The patch this nanobody covers is a stretch of helix carrying leucine and arginine side chains, followed by a loop in which two prolines and a phenylalanine sit among acidic residues. It belongs to a Dam-replacing protein HTH domain-containing protein from an Actinomycetes bacterium, and the sequence here may be just one domain of it.

The target: MPVTSPREAVLAVLGDAGEPIHWTVIQDRALRAGYLDPFEEPDVRGTVLRALRALVAEGLVVKTETGVYALA

The starting nanobody: QVKLEESGGGLVQAGRSLRLSCAASEHNFSNYYMGWFRQAPGKERESVAVILNDGYPISYADSVKGRFTISRDNAKKTLYLQMNSLKPEDTAVYYCAAYSVDGSRPISWGQGTQVTVSS

Backbone model:
């Protein structure tokens, strides 16, 4: 299934990682995978951090250290 | 603001090739994602190709895949678009654009260069 939202992009990257990774790695991998386009979503950093915050609030992602996230 | 200047446009026969260049006047060129866009008469501007600050291409428009190649030379502060197997439908004004990787600055655009592909 194609990745169609920032939340799906974050979940796909974390699923593929299989371990806790820093949000900057999440951003880089999402861009390299083509899940995000900085010219369509110009605030890429904010978009990734907002998706992570929402997923943590929903219990689907956990923050394991400062700036480091994993699937719950 | 990053100043961007496109060059290399012109009139070219269908099936031939053209290489566009975009010169940047910025010391920190490697702090920018870059893209090529185009606008044909009567149409909205569309993304053609996007490249990360380290030179990794991340997208191409479906209509140009396999024919166009985006690249950059950070030492020369220059972005390129190699356009092969040109078609009349590639006729447009081509713009380069720069997006700061930290999101701190608005997108910068060049003035554009005309590409006209004749049958």
């Amino acid at each position: 299934m194609p990745v169609t939202s920032p939340r799906e992009a974050v979940l796909a990257v974390l699923g593929d990682a299989g371990e806790p990774i820093h949000w900057t790695v999440i951003q880089d991998r999402a861009l390299r995978a083509g899940y995000l386009d900085p010219f369509e979503e110009p605030d890429v950093r904010g978009t990734v951090l907002r998706a992570l915050r929402a997923l943590v609030a929903e219990g689907l992602v956990v923050k394991t250290e400062t700036g480091v996230y994993a699937l719950a | 603001q990053v100043k961007l200047e496109e060059s290399g446009g012109g009139l070219v026969q269908a099936g031939r090739s053209l290489r566009l260049s975009c010169a940047a006047s910025e010391h920190n060129f490697s702090n920018y994602y870059m893209g090529w866009f185009r606008q044909a008469p009567g149409k909205e501007r569309e993304s053609v190709a996007v490249i990360l600050n380290d030179g990794y291409p991340i997208s191409y428009a479906d209509s140009v895949k396999g024919r166009f190649t985006i690249s950059r030379d950070n030492a020369k502060k220059t972005l390129y678009l190699q356009m092969n197997s040109l078609k009349p439908e590639d006729t447009a004004v081509y713009y380069c654009a720069a997006y700061s990787v930290d999101g701190s600055r608005p997108i910068s655009w060049g003035q554009g260069t005309q590409v006209t592909v004749s049958s």

Every structure here, and every gain or loss in binding, is computed rather than measured. Numbering runs sequentially along each chain, with no antibody scheme applied.

At the start, the target's Phe39 is surrounded by the binder's Phe37, Val50, Ala97, Tyr99 and Ile107. The binder's Tyr33 lies against target Leu31 and Pro38, while Leu52, Asp54 and Tyr56 of CDR2 gather around target Arg32. Each mutant is compared with the parent sequence, meaning the best design up to that point.

The first mutant combines G35S and I58L. If I had to sum up its predicted binding briefly, it'd be much worse. The binder's Gly35, in CDR1, grazes target Phe39, and its Ile58, in CDR2, skims target Leu31, Arg32, Leu36 and Pro38. The mutant cannot be placed reliably on the target, so there are no new contacts to read. Serine may crowd a space that glycine leaves open, but the two swaps can't be separated.

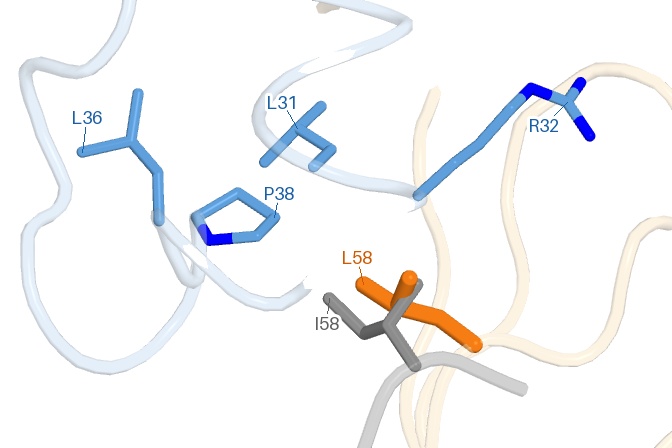
I58L beside target Leu31, Arg32, Leu36 and Pro38, with the old side chain in gray, the new one in orange and the target's residues in blue. These views use one predicted model apiece and draw its polar contacts as dashes; the description keeps to bonds found in a majority of the models.

Next come L52F, D54K and V101R, and computed scoring places this mutant far below the parent sequence. In the parent, binder Leu52 rests against target Leu31 and Arg32, Asp54 forms a salt bridge with that arginine, and Val101 just reaches target Gln27. No dependable complex emerges after the swaps. A bulkier ring and a reversed charge beside Arg32 are both plausible liabilities.

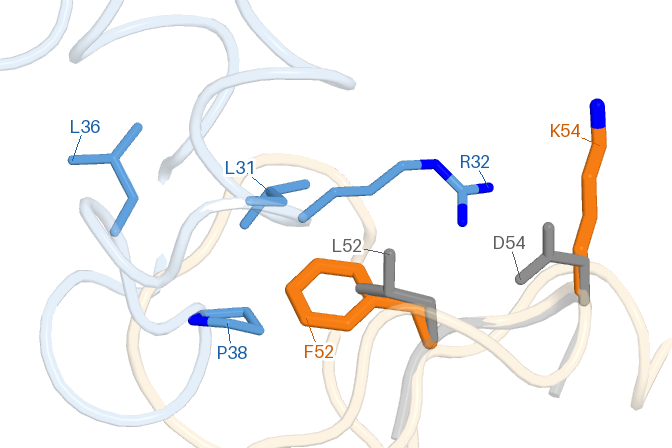
L52F and D54K, laid onto the parent's pose, near target Leu31, Arg32, Leu36 and Pro38.

For the mutant with G35V and Y56F, predicted affinity falls steeply, and its position on the target becomes uncertain. Binder Tyr56 lies along target Arg32, and phenylalanine keeps the ring while dropping only the hydroxyl. Valine in place of Gly35 is the more drastic change, adding a branched side chain next to target Phe39, so I suspect it more.

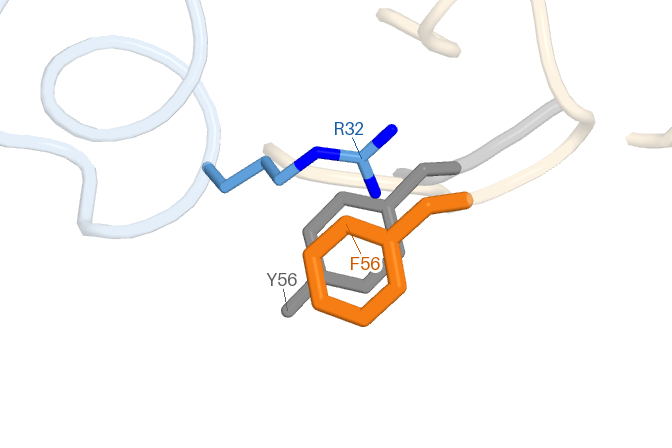
Y56F next to target Arg32.

With D54Y and I107Y, the modelled grip is looser than before. The first swap removes the binder's acidic partner for target Arg32. The second puts a large ring where Ile107, in CDR3, fits against target Phe39. Either could matter, and the predicted arrangement is too unsure to say which.

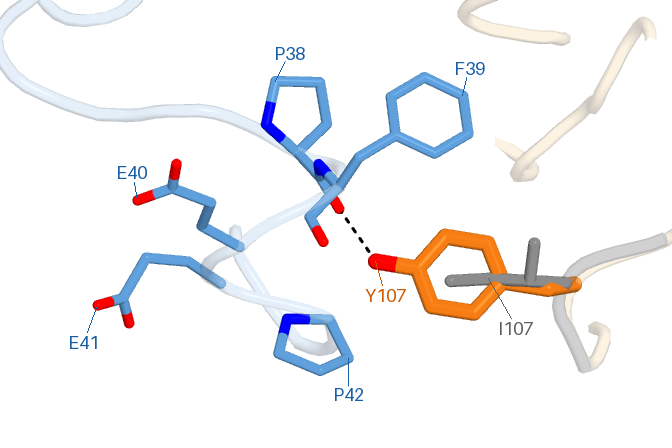
I107Y beside the target loop from Pro38 to Pro42.

Scoring L52D, Y99K and I107Y together suggests much poorer binding. Binder Tyr99 covers target Pro38, Phe39 and Pro42 and hydrogen-bonds to the backbone of Pro42, Asp43 and Val44. This mutant replaces it, alters another neighbor of Phe39 and puts a charge against the greasy target Leu31. It finds no convincing way to dock, and no single swap can be blamed.

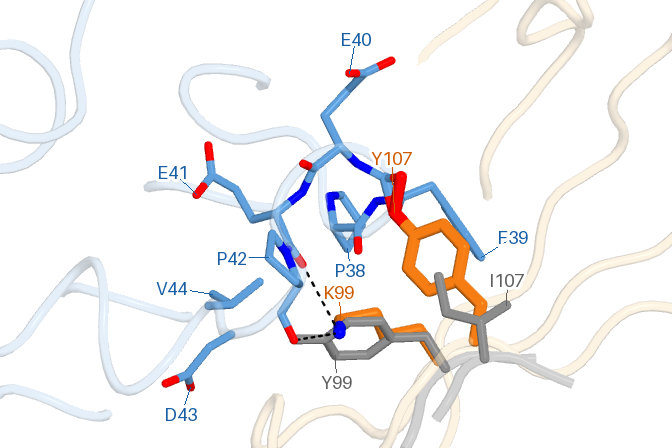
Y99K and I107Y along the target stretch from Pro38 to Val44.

My summary of V50R, D54Y and I58L would be much worse, going by the prediction. Binder Val50, in CDR2, is a small hydrophobic neighbor of target Phe39, and arginine brings far more bulk along with a charge. The salt bridge from binder Asp54 goes too. With no trustworthy structure for the mutant, the cause stays open.

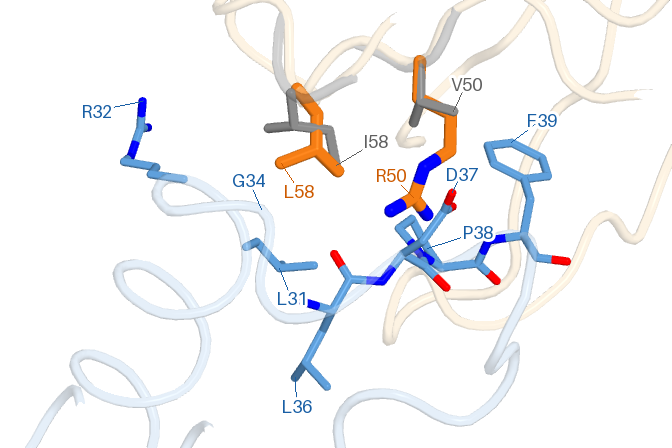
I58L and V50R, laid onto the parent's pose, near target Leu31, Arg32, Asp37, Pro38 and Phe39.

Now I58L is paired with Y99S, and computed scoring places the mutant above the parent sequence. Binder Leu58 settles onto target Pro38, which isoleucine only skimmed. Ser99 gives up the tyrosine's hydrogen bonds but makes one to the backbone of target Pro38 and still touches Phe39. Binder Ile107 also gains contact with target Pro42. The loop may simply sit more snugly, though the credit belongs to the pair. Both swaps carry forward, and I58L is evidently not harmful in every setting.

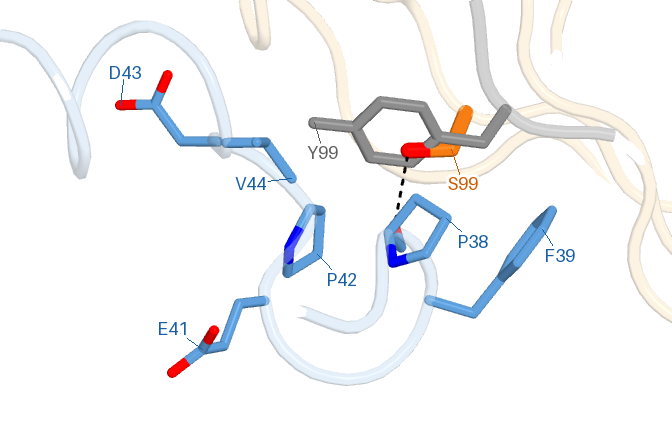
Y99S beside target Pro38, Phe39 and Glu41 through Val44.

For V50K with S104A, predicted affinity rises. Binder Lys50 keeps the valine's contact with target Phe39 and also reaches target Asp37 to form a salt bridge. Lysine suits such a spot because its hydrocarbon stem can lie beside a ring while its charged tip meets an acid. Binder Ser99 now nestles against target Pro38 as well. Position 104 makes no lasting contact before or after, so the lysine is the likelier contributor. Both swaps join the parent sequence.

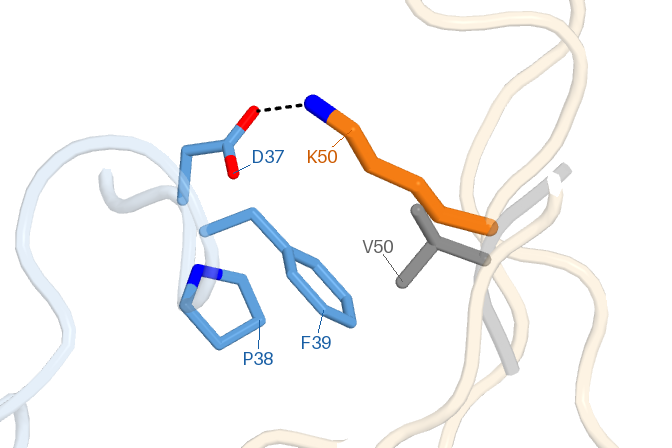
V50K beside target Asp37, Pro38 and Phe39.

The mutant carrying L58T and S99F has a far looser predicted grip, and no clear docking position. Threonine offers target Pro38 less hydrophobic surface than the binder's leucine does. Phenylalanine has no side-chain donor to replace the hydrogen bond from binder Ser99 to the target backbone. Both losses could contribute.

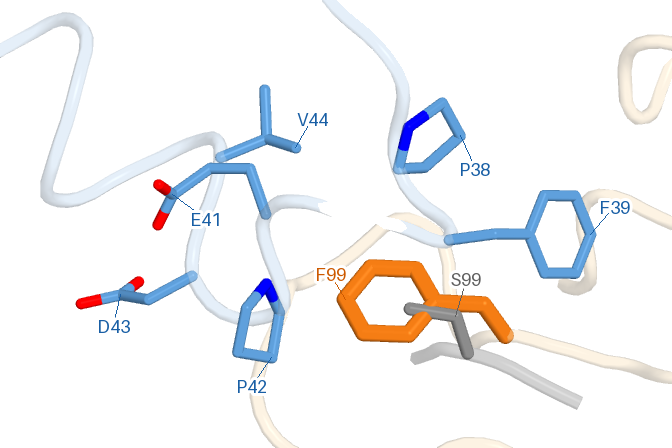
S99F beside target Pro38, Phe39 and Glu41 through Val44.

Scoring L52R with A98S points to much poorer binding. Binder Arg52 gains a salt bridge with target Asp28, but it loses the leucine's contact with Leu31 and brings its positive charge close to target Arg32. Position 98 only brushes target Phe39 either way. Elsewhere, binder Val101 gains a backbone hydrogen bond with target Val44, while the binder loses Tyr33's hydrogen bond to Gln27, Asp54's bridge to Arg32 and Leu58's hold on Pro38. The new salt bridge seems a poor trade for so much disruption.

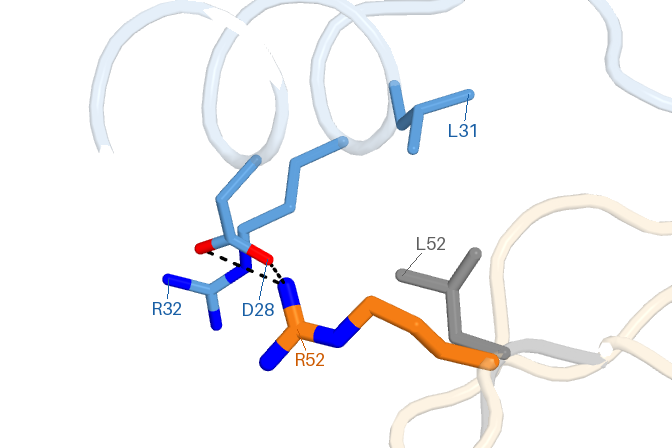
L52R among target Asp28, Leu31 and Arg32.

If I had to sum up the prediction for Y56D, S100G and D102L in a word, it'd be worse. Binder Asp56 forms a salt bridge with target Arg32 where the tyrosine lay against it. Position 100 stays at the edge of target Pro42, and Leu102 grazes target Arg45 without the aspartate's faint contact with Asp43. An exposed ion pair may be worth less than a ring covering the arginine, although glycine could also loosen CDR3.

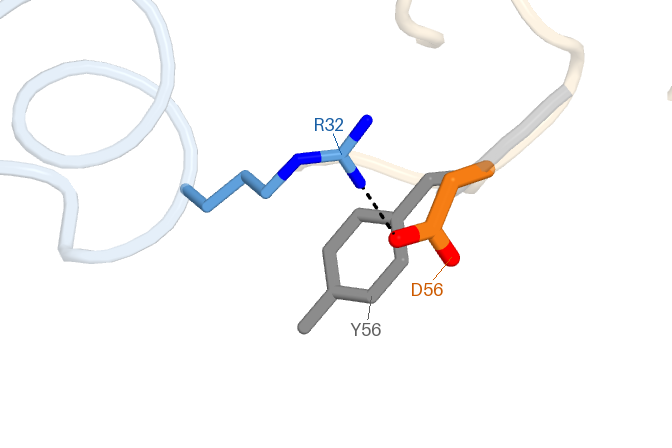
Y56D next to target Arg32.

Computed scoring of G35W with D102T places it far below the parent sequence, with no credible complex. Binder Asp102 has only glancing contact with target Asp43 and Arg45, whereas Gly35 sits by Phe39. Serine, valine and now tryptophan at position 35 have each accompanied a large predicted drop. None was tested alone, but together they suggest there is no room for a side chain.

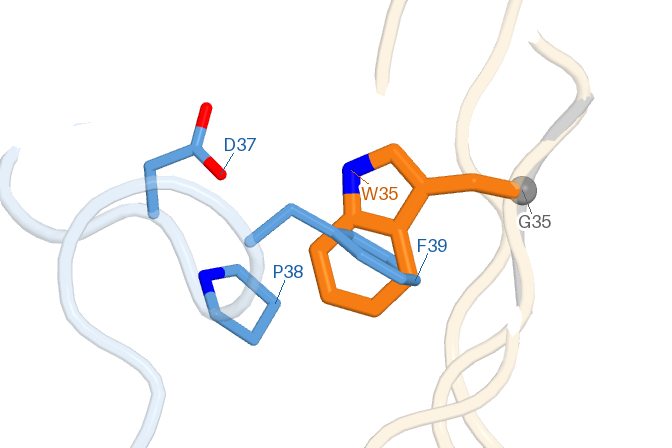
G35W, laid onto the parent's pose, near target Asp37, Pro38 and Phe39.

For K50R with A97K, expected affinity falls sharply. Binder Arg50 keeps the salt bridge to target Asp37, though it lies less closely against that residue, and both new side chains still touch Phe39. Binder Ser99 loses its close fit with target Pro38. These modest changes don't explain so large a drop. One possibility is the cost of burying a lysine where the small Ala97 sat.

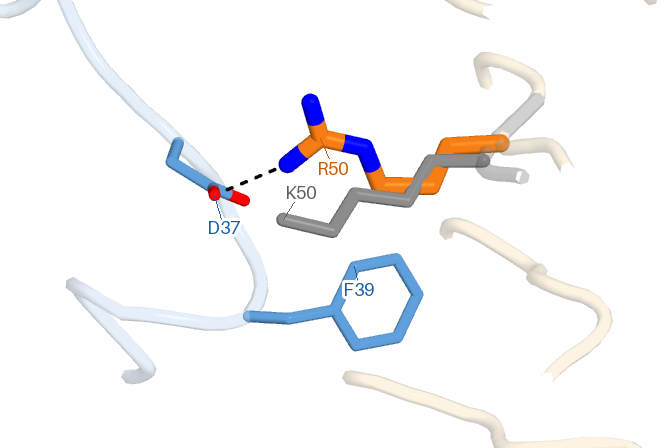
K50R beside target Asp37 and Phe39.

With L58I and S99D, the modelled grip is looser. Binder Ile58 still meets target Pro38, as the leucine does. Asp99 touches target Phe39 and Pro42 but loses both the contact and the hydrogen bond with Pro38. A carboxylate cannot donate to a backbone carbonyl, and it adds negative charge by an already acidic loop, which makes it the likelier cause.

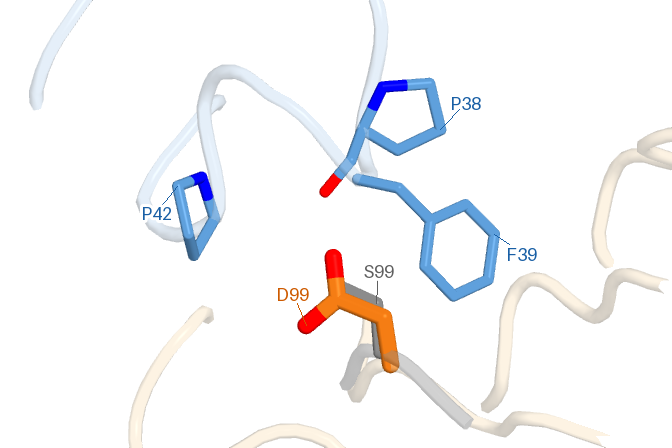
S99D beside target Pro38, Phe39 and Pro42.

Scoring D54Q, S99K and D102Y suggests better binding. Binder Lys99 stretches along target Phe39 and Pro42, and hydrogen-bonds to the backbone of Pro42 where serine used Pro38. Tyr102 lies against target Arg45, which aspartate hardly reached. Gln54 gives up the salt bridge to target Arg32 and only grazes Asp28. Binder Tyr33 gains contact with Phe39 but loses its hydrogen bond to Gln27, and binder Ile107 lets go of Pro42.

Shedding two acids and adding a lysine plausibly suits this acidic surface, though no swap is isolated. All three enter the parent sequence. Lys99 also appeared in the much poorer mutant with L52D and I107Y, so its surroundings seem to matter.

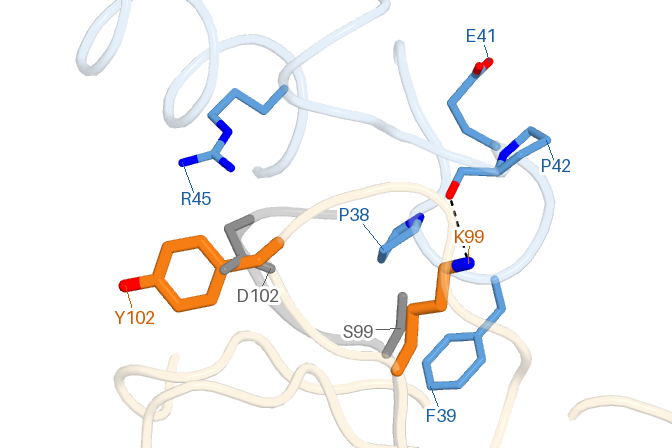
S99K and D102Y with target Pro38, Phe39, Glu41, Pro42 and Arg45.

I'd sum up L52F with A98F as much worse in predicted binding. In the parent sequence, binder Leu52 fits against target Leu31, and Ala98 lies at the fringe of Phe39. Two added rings may overfill these spaces, but the mutant's placement is too uncertain to show it. Every replacement for Leu52, whether aromatic, acidic or basic, has come with a large predicted loss.

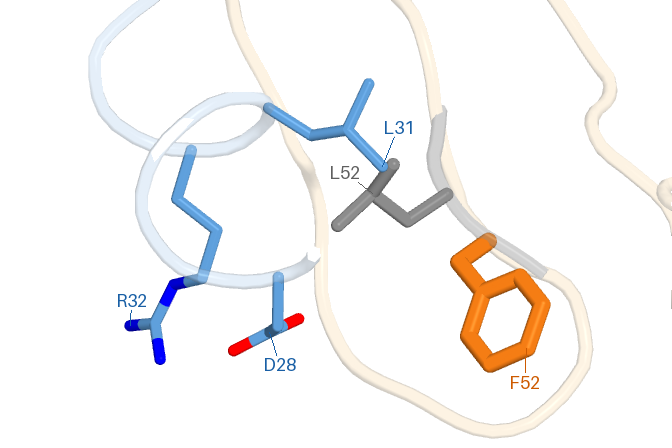
L52F near target Asp28, Leu31 and Arg32.

Computed scoring of Y33G, K50Y and Y56D puts the mutant far below the parent sequence. The swaps remove the binder ring that spans target Leu31, Pro38 and Phe39, the charge that pairs with Asp37, and the ring against Arg32. With so much of the interface stripped away, it is unsurprising that no reliable binding mode remains.

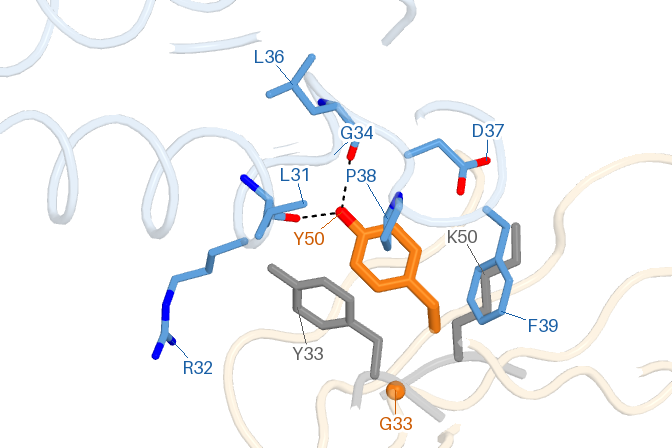
K50Y and Y33G near target Leu31, Arg32, Asp37, Pro38 and Phe39.

For Y33V, A98W and R105E, predicted affinity falls a long way. Binder Val33 still touches target Pro38 and Phe39 but no longer reaches Leu31, and binder Leu58 slips off Pro38. Trp98 only brushes Phe39 despite its size, and Glu105 loses the arginine's light contact with target Pro42. Binder Lys99 gains contact with Pro38, and Tyr102 meets target Gln27 and hydrogen-bonds to Asp28. That rearrangement apparently fails to compensate, perhaps because valine is too short to link helix and loop.

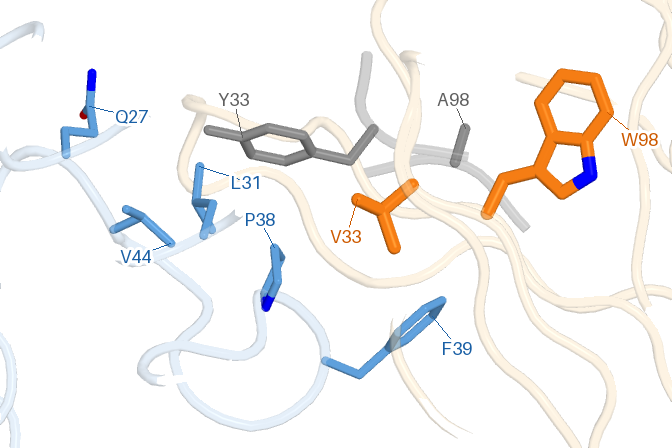
Y33V and A98W among target Gln27, Leu31, Pro38, Phe39 and Val44.

The best design overall carries V50K, D54Q, I58L, Y99K, D102Y and S104A. It is predicted to bind far better than the starting nanobody, with moderate confidence in the modelled interface.

Its sequence: QVKLEESGGGLVQAGRSLRLSCAASEHNFSNYYMGWFRQAPGKERESVAKILNQGYPLSYADSVKGRFTISRDNAKKTLYLQMNSLKPEDTAVYYCAAKSVYGARPISWGQGTQVTVSS

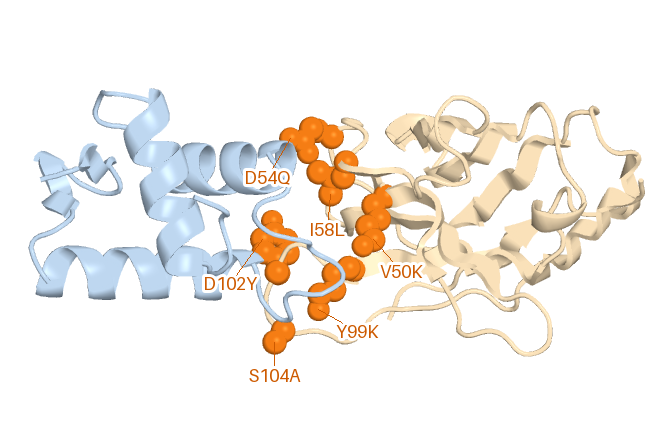
The whole final complex, with the target in pale blue, the binder in pale orange and side chains that differ from the start as orange spheres.

So what does this target want? The predictions favor a close, largely hydrophobic enclosure for its Phe39, built from the binder's Tyr33, Phe37, Ala97 and Ile107 and the stems of Lys50 and Lys99. They favor leucines at binder positions 52 and 58 to cover target Leu31 and Pro38, with Tyr33 spanning both. Lysine at 50 pairs with target Asp37, and position 99 does well with a hydrogen-bond donor for the loop's backbone, either serine or lysine. Tyrosines at 56 and 102 lie against target Arg32 and Arg45, and Ala104 ends up against Pro42. A salt bridge to Arg32 appears dispensable.

The same predictions argue against any side chain at binder position 35, replacing Leu52 or Ala98, shrinking Tyr33, enlarging Ala97 or Ile107, arginine or tyrosine at 50, and acids at 56 or 99. Since every mutant combines swaps, these warnings are inferences, firmest at positions 35 and 52, where quite different replacements all come with large predicted losses.